Q: The target is dual specificity phosphatase 28: MLQLSTVTDCLLISNARSACSNELIQKEEVTLCINVSKQQPFPSIRVSTLRVPVYDDPQEDLYKYFDCCADAIANEAERGGRTVVYCKNGHSRSATVCLAYLMKHQGLTLTDAFQVVKSARSVVEPNPGFWTQLERYEQDLKIRRSASHS

The starting design is a 78-residue minibinder: QQQQQEEEELLEQIAAQLSEAEKEYLRQFMKTMFQEHFDMDAQEAEEFVKDREKEGFASALNFLLNLIKEVAQEQQQQ

Predicted starting complex, target first:
């Protein structure tokens, strides 16, 4: 079944097959596609795109993309748009990026962010290397917040 | 943006002029290209082509065109 799963009002997660459905992209009013893969296609409809070219492998470095992806999702929401984040299967890479966004811009702990994404898409499971990178990101964000106020 | 609209209109015109035999040839070609470049096995590629056809044969051609553009860009960077 093709579907885009709602994580928040501004954020959806899916596999690549679903994200390439023009009907679903239009129905869900998606304005930005973040494709977390080396080889999966983008939809053919005119929509903003961002490729994060990584394999689903514990040795891959997703950490270096966390800030730019999280900020892209937040900026799109500020413009009134909605973002789908996807990888081939919608299990690991896309979930990892969604978790980074929830931690950075909604202030959730990794554990609480995971519950949000898992409730939206029950098959999500970042690989162990990505989970370690998310734990590192959680500590990094805590340090940043201790150093600044607004 | 007007050029993207013109390209889409051209693909619709091409799709409308194709015979069923020509469409079947292009389906098999697209299946092969998608298997080679999109990390798909044969069944996944066949389903992907069928998914695109539900939205019109021009949609399937558009995916093929975008793939050709990406491959050409990668070879220029080599």
């Amino acid at each position: 079944m093709l579907q885009l799963s709602t994580v928040t009002d501004c954020l959806l997660i899916s596999n690549a097959r679903s994200a390439c459905s023009n009907e679903l992209i239009q129905k869900e009013e998606v304005t930005l596609c973040i494709n977390v893969s080396k080889q999966q296609p983008f939809p053919s409809i005119r929509v903003s795109t961002l490729r994060v070219p990584v394999y689903d492998d514990p040795q891959e470095d997703l950490y270096k993309y966390f800030d730019c992806c999280a900020d892209a999702i937040a900026n799109e929401a500020e413009r009134g748009g909605r973002t789908v984040v996807y990888c081939k299967n919608g299990h690991s890479r896309s979930a990892t990026v969604c978790l980074a966004y929830l931690m950075k811009h909604q202030g959730l702990t990794l554990t609480d962010a995971f519950q949000v994404v898992k409730s939206a898409r029950s098959v999500v499971e970042p690989n162990p290397g990505f989970w370690t990178q998310l734990e590192r990101y959680e500590q990094d964000l805590k340090i940043r917040r201790s150093a600044s106020h607004s | 943006q007007q050029q993207q609209q013109e390209e889409e209109e051209l693909l619709e015109q091409i799709a409308a002029q194709l015979s069923e035999a020509e469409k079947e040839y292009l389906r098999q070609f697209m299946k092969t290209m998608f298997q080679e470049h999109f990390d798909m096995d044969a069944q996944e590629a066949e389903e992907f082509v069928k998914d695109r056809e539900k939205e019109g044969f021009a949609s399937a051609l558009n995916f093929l065109l975008n793939l050709i553009k990406e491959v050409a860009q990668e070879q220029q960077q080599q």

Where do they meet?

A: Mainly along the target's helical residues from Arg17 to Glu23 and its loop from Gln39 to Arg46. The binder's Phe38, Phe48 and Phe63 gather around target Pro41, and the latter two also touch Cys20. Nearby, binder acids form salt bridges: Glu47 and Asp51 with target Arg17, Asp39 and Glu44 with Lys88, and Glu8 with Arg46. Every structure and binding outcome here is computed, not measured.

Q: Each step builds on the best design so far, the parent sequence. Is Asp51Ser predicted to be a gain-of-affinity edit?

A: No, predicted affinity falls sharply. Asp51, on binder helix 3, pairs with target Arg17. Serine is shorter and uncharged, and the variant has no reliable bound pose, suggesting that this salt bridge helps anchor the helix.

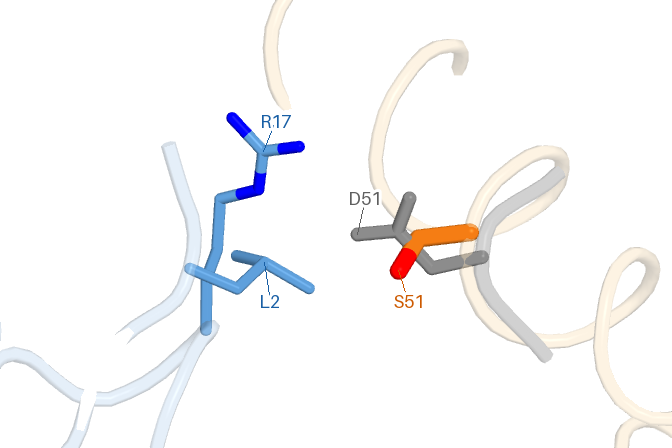
Asp51Ser near target Leu2 and Arg17, with the old side chain gray, the new one orange and target residues blue. The close-ups each come from a single predicted structure, whose polar contacts are dashed; the description keeps to bonds found in a majority of the models.

Q: Should I expect Arg52Gln to leave binding intact, or change it?

A: Expect a change for the better. Glutamine keeps arginine's hydrogen bond from helix 3 to the backbone of target Cys20, though not its packing there. Binder Phe48 gains contact with target Ala16 and Arg17, and binder Asp51 with Leu2, while the links to target Arg46 drop away. Removing a positive charge near Arg17 may be what helps. Arg52Gln joins the parent sequence.

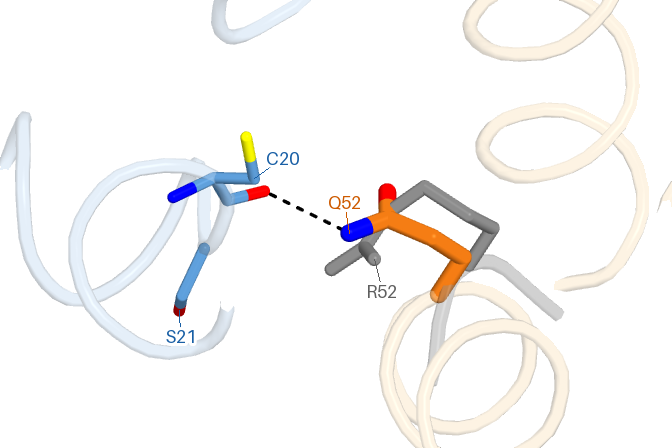
Arg52Gln beside target Cys20 and Ser21.

Q: Say we engineer Glu47Tyr and Phe63Leu into the binder. Gain, loss, or no real change?

A: A large predicted loss. Tyr47 still rests against target Arg17 but cannot replace glutamate's salt bridge. On helix 4, Phe63 covers target Cys20, Pro41 and Pro43, whereas the smaller leucine only grazes the loop. Both charge pairing and nonpolar packing suffer, so neither edit alone can be blamed.

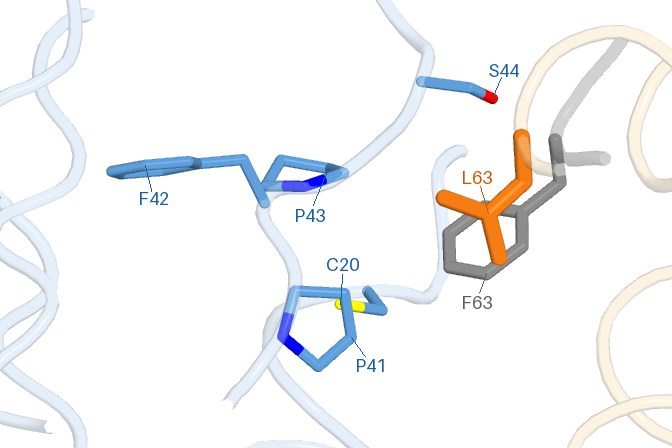
Phe63Leu against target Cys20 and the loop from Pro41 to Ser44.

Q: If we make Phe63Trp, do we lose affinity?

A: Yes, computed affinity drops steeply. Phenylalanine's fit against target Cys20, Pro41 and Pro43 gives way to a complex that cannot be placed with confidence. Tryptophan is also aromatic, but its double ring may be too bulky for this spot.

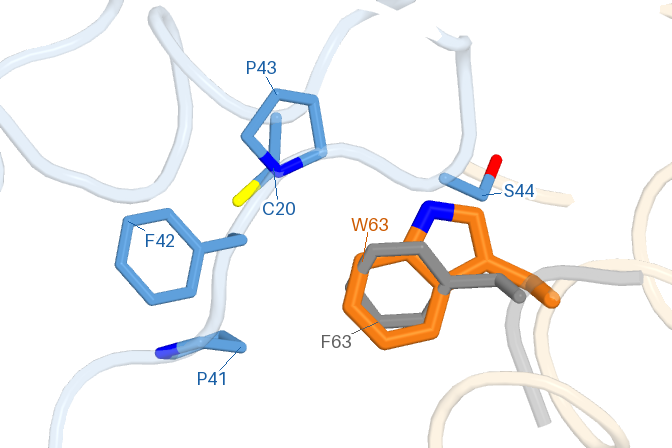
Phe63Trp with target Cys20, Pro41, Phe42, Pro43 and Ser44.

Q: Do Phe48Gln and Glu70Met together raise predicted affinity?

A: No, they greatly reduce it. Binder Phe48 lies across target Ala16, Arg17, Cys20 and Pro41. Glu70, on helix 4, touches target Phe42, hydrogen-bonds to its backbone and pairs with target Arg51. The variant has no dependable pose. Putting a polar amide in place of a central ring is a plausible cause, but so is removing the acid.

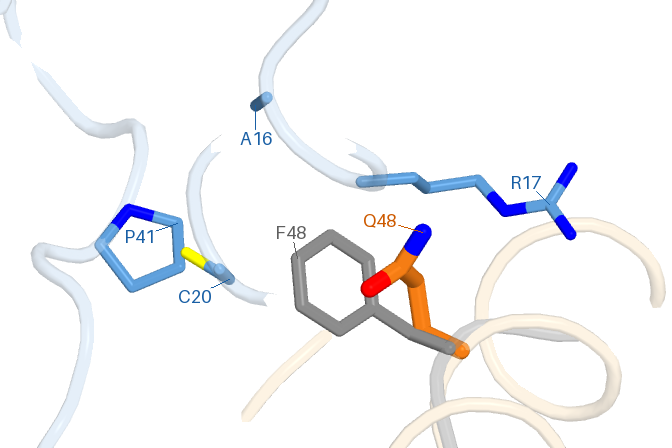
Phe48Gln, overlaid on the parent's pose, near target Ala16, Arg17, Cys20 and Pro41.

Q: Would Phe34Glu with Glu55Lys be expected to preserve binding, or alter it?

A: Alter it, much for the worse in the prediction. Phe34, on helix 2, only brushes target Pro41, while Glu34 forms a salt bridge with Arg17 in a different binding pose. Glu55, on helix 3, hydrogen-bonds to target Ser21 and the Glu23 backbone, but Lys55 finds no lasting partner. The new salt bridge apparently does not make up for the rearranged interface.

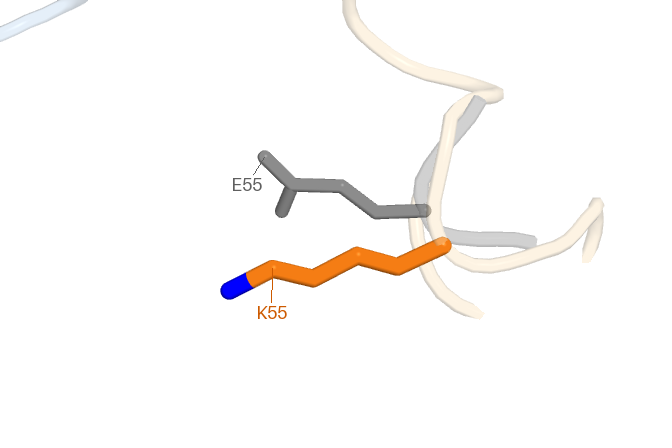
Glu55Lys, with the old binder overlaid on the new pose and no target residue near enough to draw.

Q: Suppose we put in Asp51Tyr. Gain, loss, or little difference?

A: Loss, and the modelled effect is large. Aspartate touches target Leu2 and pairs with Arg17; with tyrosine, no trustworthy pose emerges. Small serine and bulky tyrosine fare alike here, which points to the missing charge as a shared problem.

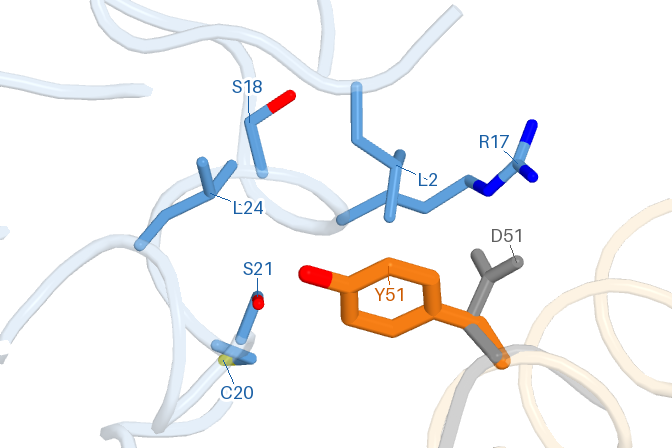
Asp51Tyr, overlaid on the parent's pose, among target residues including Leu2, Arg17 and Ser21.

Q: If we make Phe48Tyr and Asp51Glu, does affinity fall?

A: Yes, predicted affinity falls a long way. Tyr48 hydrogen-bonds to the backbone of target Arg17 but gives up phenylalanine's contacts with Ala16 and Pro41. Glu51 keeps the negative charge yet loses the Arg17 salt bridge, bonding instead to target Ser21 near the similarly charged Glu23. The acid's length may therefore matter too, although this step cannot separate the edits.

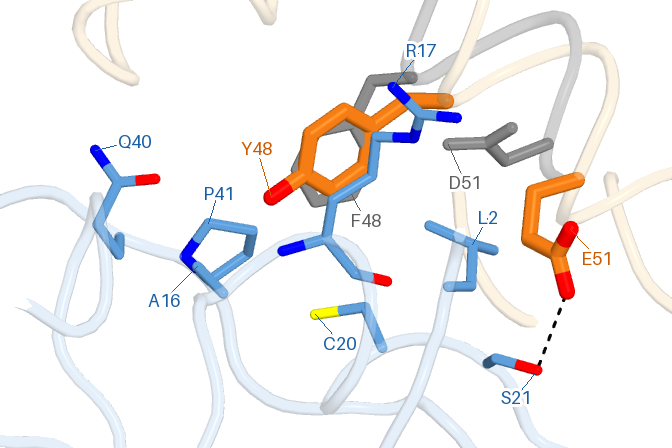
Phe48Tyr and Asp51Glu with target residues including Leu2, Arg17, Ser21 and Pro41.

Q: Is Glu44Trp plus Gln52Asp a gain-of-affinity combination?

A: No, it is predicted to bind far more weakly. In the parent sequence, Glu44 pairs with target Lys88 and Gln52 bonds to the Cys20 backbone. Tryptophan has no charge, and aspartate is shorter than glutamine and lacks its hydrogen-bond donor. Either helix 3 edit could be responsible, and the variant's pose is too uncertain to tell.

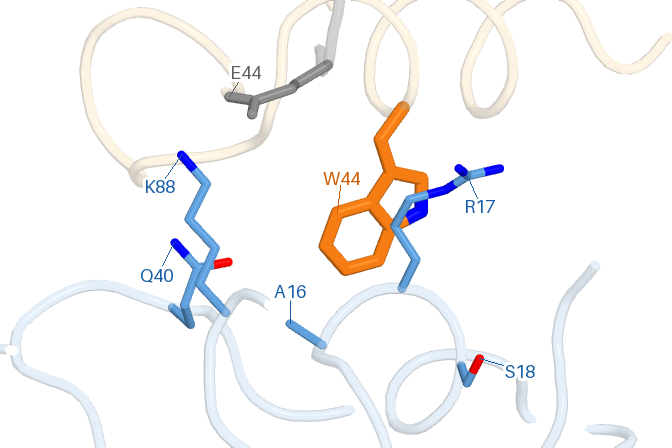
Glu44Trp, overlaid on the parent's pose, near target residues including Arg17, Gln40 and Lys88.

Q: Should I expect Glu74Leu to leave binding intact, or change it?

A: Leave it intact, as the prediction is about the same. Glu74, far along helix 4, only skims target Lys38, and leucine makes no consistent contact. The position seems peripheral, and the edit is not carried forward.

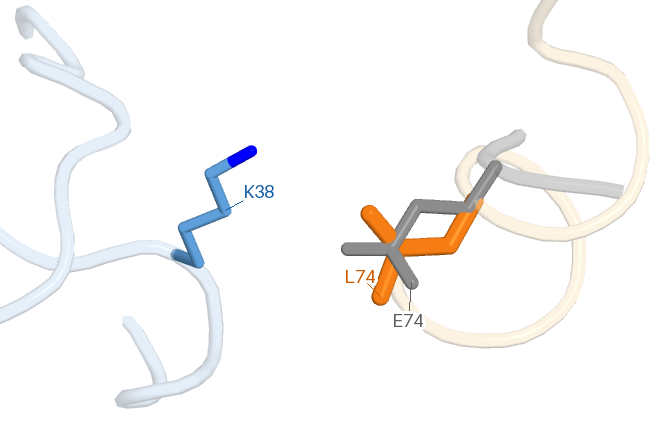
Glu74Leu near target Lys38.

Q: Say we introduce Gln52Arg and Asn66Ser. Gain, loss, or no real change?

A: A predicted loss. Arg52 retains the hydrogen bond to target Cys20, while shortening Asn66 on helix 4 removes its contact with target Ser44. The earlier single edit favors glutamine at 52, so reversing it probably contributes, though Ser66 may add a cost.

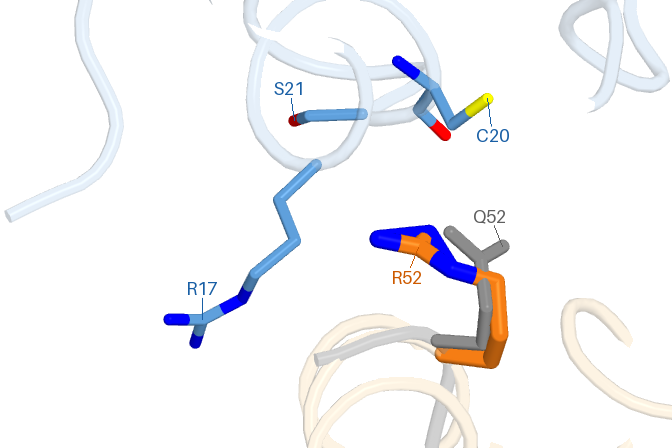
Gln52Arg beside target Arg17, Cys20 and Ser21.

Q: Do we lose affinity with His37Glu and Phe38Ile?

A: Yes, a great deal, by the prediction. His37, at the end of helix 2, and Phe38, in the following loop, make hydrogen bonds involving backbone atoms with target Gln39 and Gln40, respectively. Both bonds disappear: Glu37 hardly reaches Gln39, although Ile38 still nestles against Gln40 and Pro41. Nonpolar contact alone may be too little to hold this segment in place.

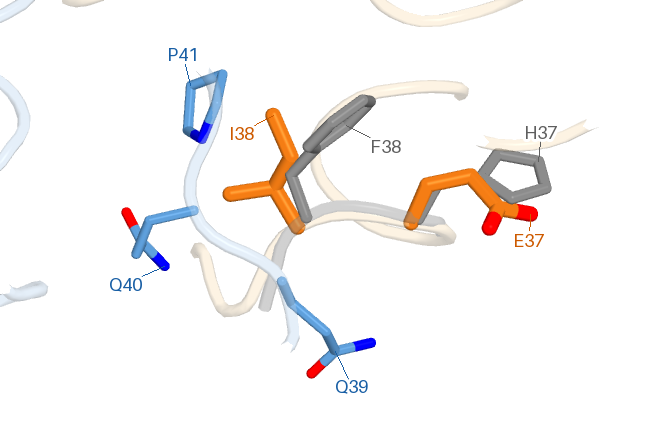
His37Glu and Phe38Ile facing target Gln39, Gln40 and Pro41.

Q: Is Phe63Lys an affinity-raising edit?

A: No, it severely reduces modelled affinity. Lysine hydrogen-bonds to target Ser44 and the Phe42 backbone, but the ring's packing against Cys20, Pro41 and Pro43 is gone. Taken with the leucine and tryptophan variants, this suggests that the patch prefers a flat, nonpolar group of phenylalanine's size.

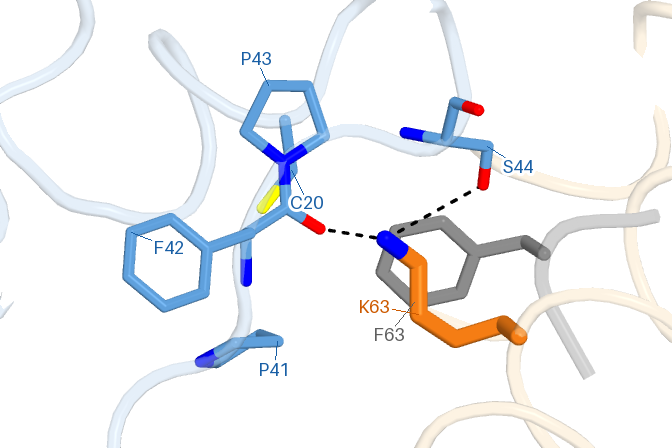
Phe63Lys beside target Cys20 and residues Pro41 through Ser44.

Q: And Phe38Ser: should binding stay as it is, or shift?

A: It is expected to shift for the worse. Ser38 preserves the backbone hydrogen bond to target Gln40 but no longer covers Pro41, and binder Phe48 also loses touch with target Ala16 and Arg17. Since the bond survives, the ring itself appears to contribute.

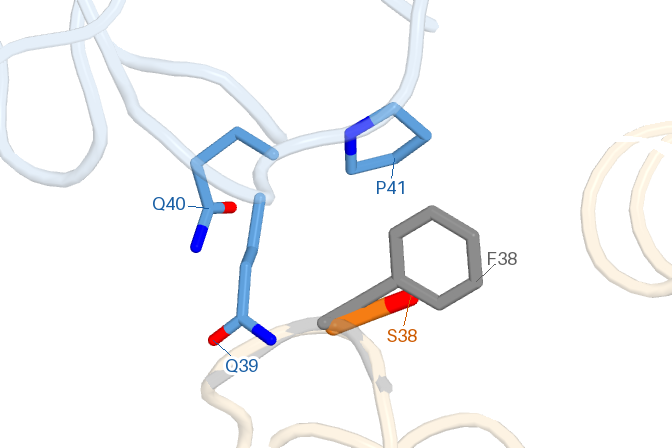
Phe38Ser next to target Gln39, Gln40 and Pro41.

Q: Suppose we build in Ser59Asn and Asn62Ala. Gain, loss, or no real change?

A: A predicted gain. On helix 4, Ser59 scarcely reaches target Asn22, whereas the longer asparagine hydrogen-bonds to both Asn22 and Ser44, linking the helical and loop parts of the site. Position 62 only grazes Ser44 before and after. Elsewhere, binder Glu55 gains a bond to Asn22, and binder Asp39 loses its salt bridge with Lys88. Asn59's bonds offer a plausible explanation, but neither edit is tested alone. Both enter the parent sequence.

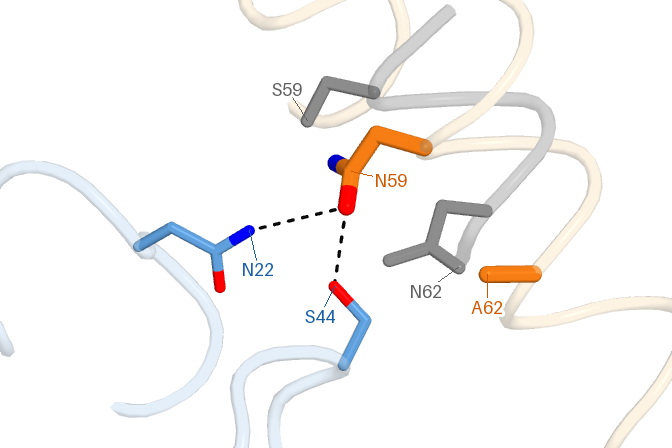
Ser59Asn and Asn62Ala with target Asn22 and Ser44.

Q: If we make Asn66Ser and Lys69Arg, do we lose affinity?

A: Yes, predicted affinity falls. Neither helix 4 position holds a steady contact with the target, in the current parent sequence or after the edits, so the contacts do not explain the result.

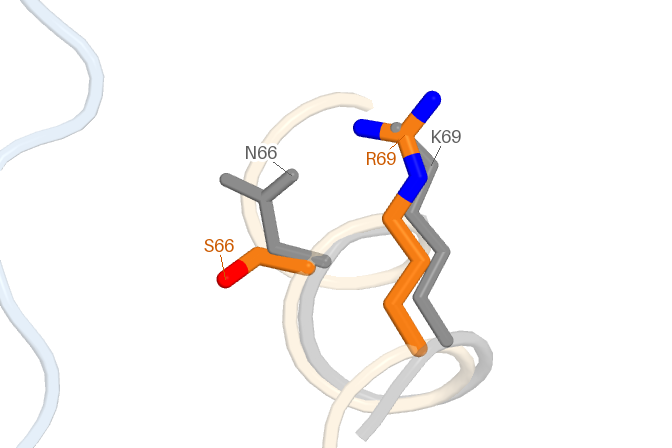
Asn66Ser and Lys69Arg, with no target residue close enough to draw.

Q: Which design comes out best overall?

A: The one carrying Arg52Gln, Ser59Asn and Asn62Ala: QQQQQEEEELLEQIAAQLSEAEKEYLRQFMKTMFQEHFDMDAQEAEEFVKDQEKEGFANALAFLLNLIKEVAQEQQQQ

It is predicted to bind far better than the starting design, and its interface is modelled with confidence.

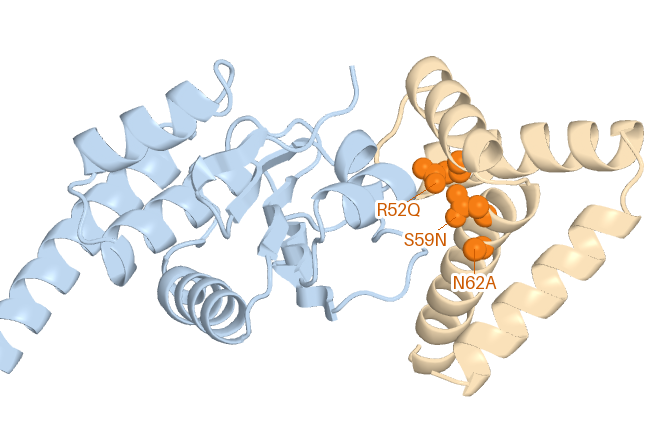
The whole final complex, with the target pale blue, the binder pale orange and the side chains from Arg52Gln, Ser59Asn and Asn62Ala as orange spheres.

Q: So what does this target want from a binder?

A: The predictions favor a nonpolar center, with binder Phe38, Phe48 and Phe63 around target Pro41 and Cys20. Single edits support phenylalanine at 38 and 63, while the case for 48 rests on paired edits.

Around that center, they favor polar side chains with the appropriate charge and reach: aspartate at 51 for target Arg17, neutral glutamine at 52 for the Cys20 backbone, and asparagine at 59, alongside alanine at 62, to span Asn22 and Ser44. Paired edits also argue, less directly, for keeping binder Glu44 and Glu47 opposite target Lys88 and Arg17, binder Glu55 beside Asn22 and Glu23, and binder His37 against Gln39.

They disfavor removing the acids that face Arg17 and Lys88, resizing the central rings, or trading those rings for polar groups, even ones that make new hydrogen bonds.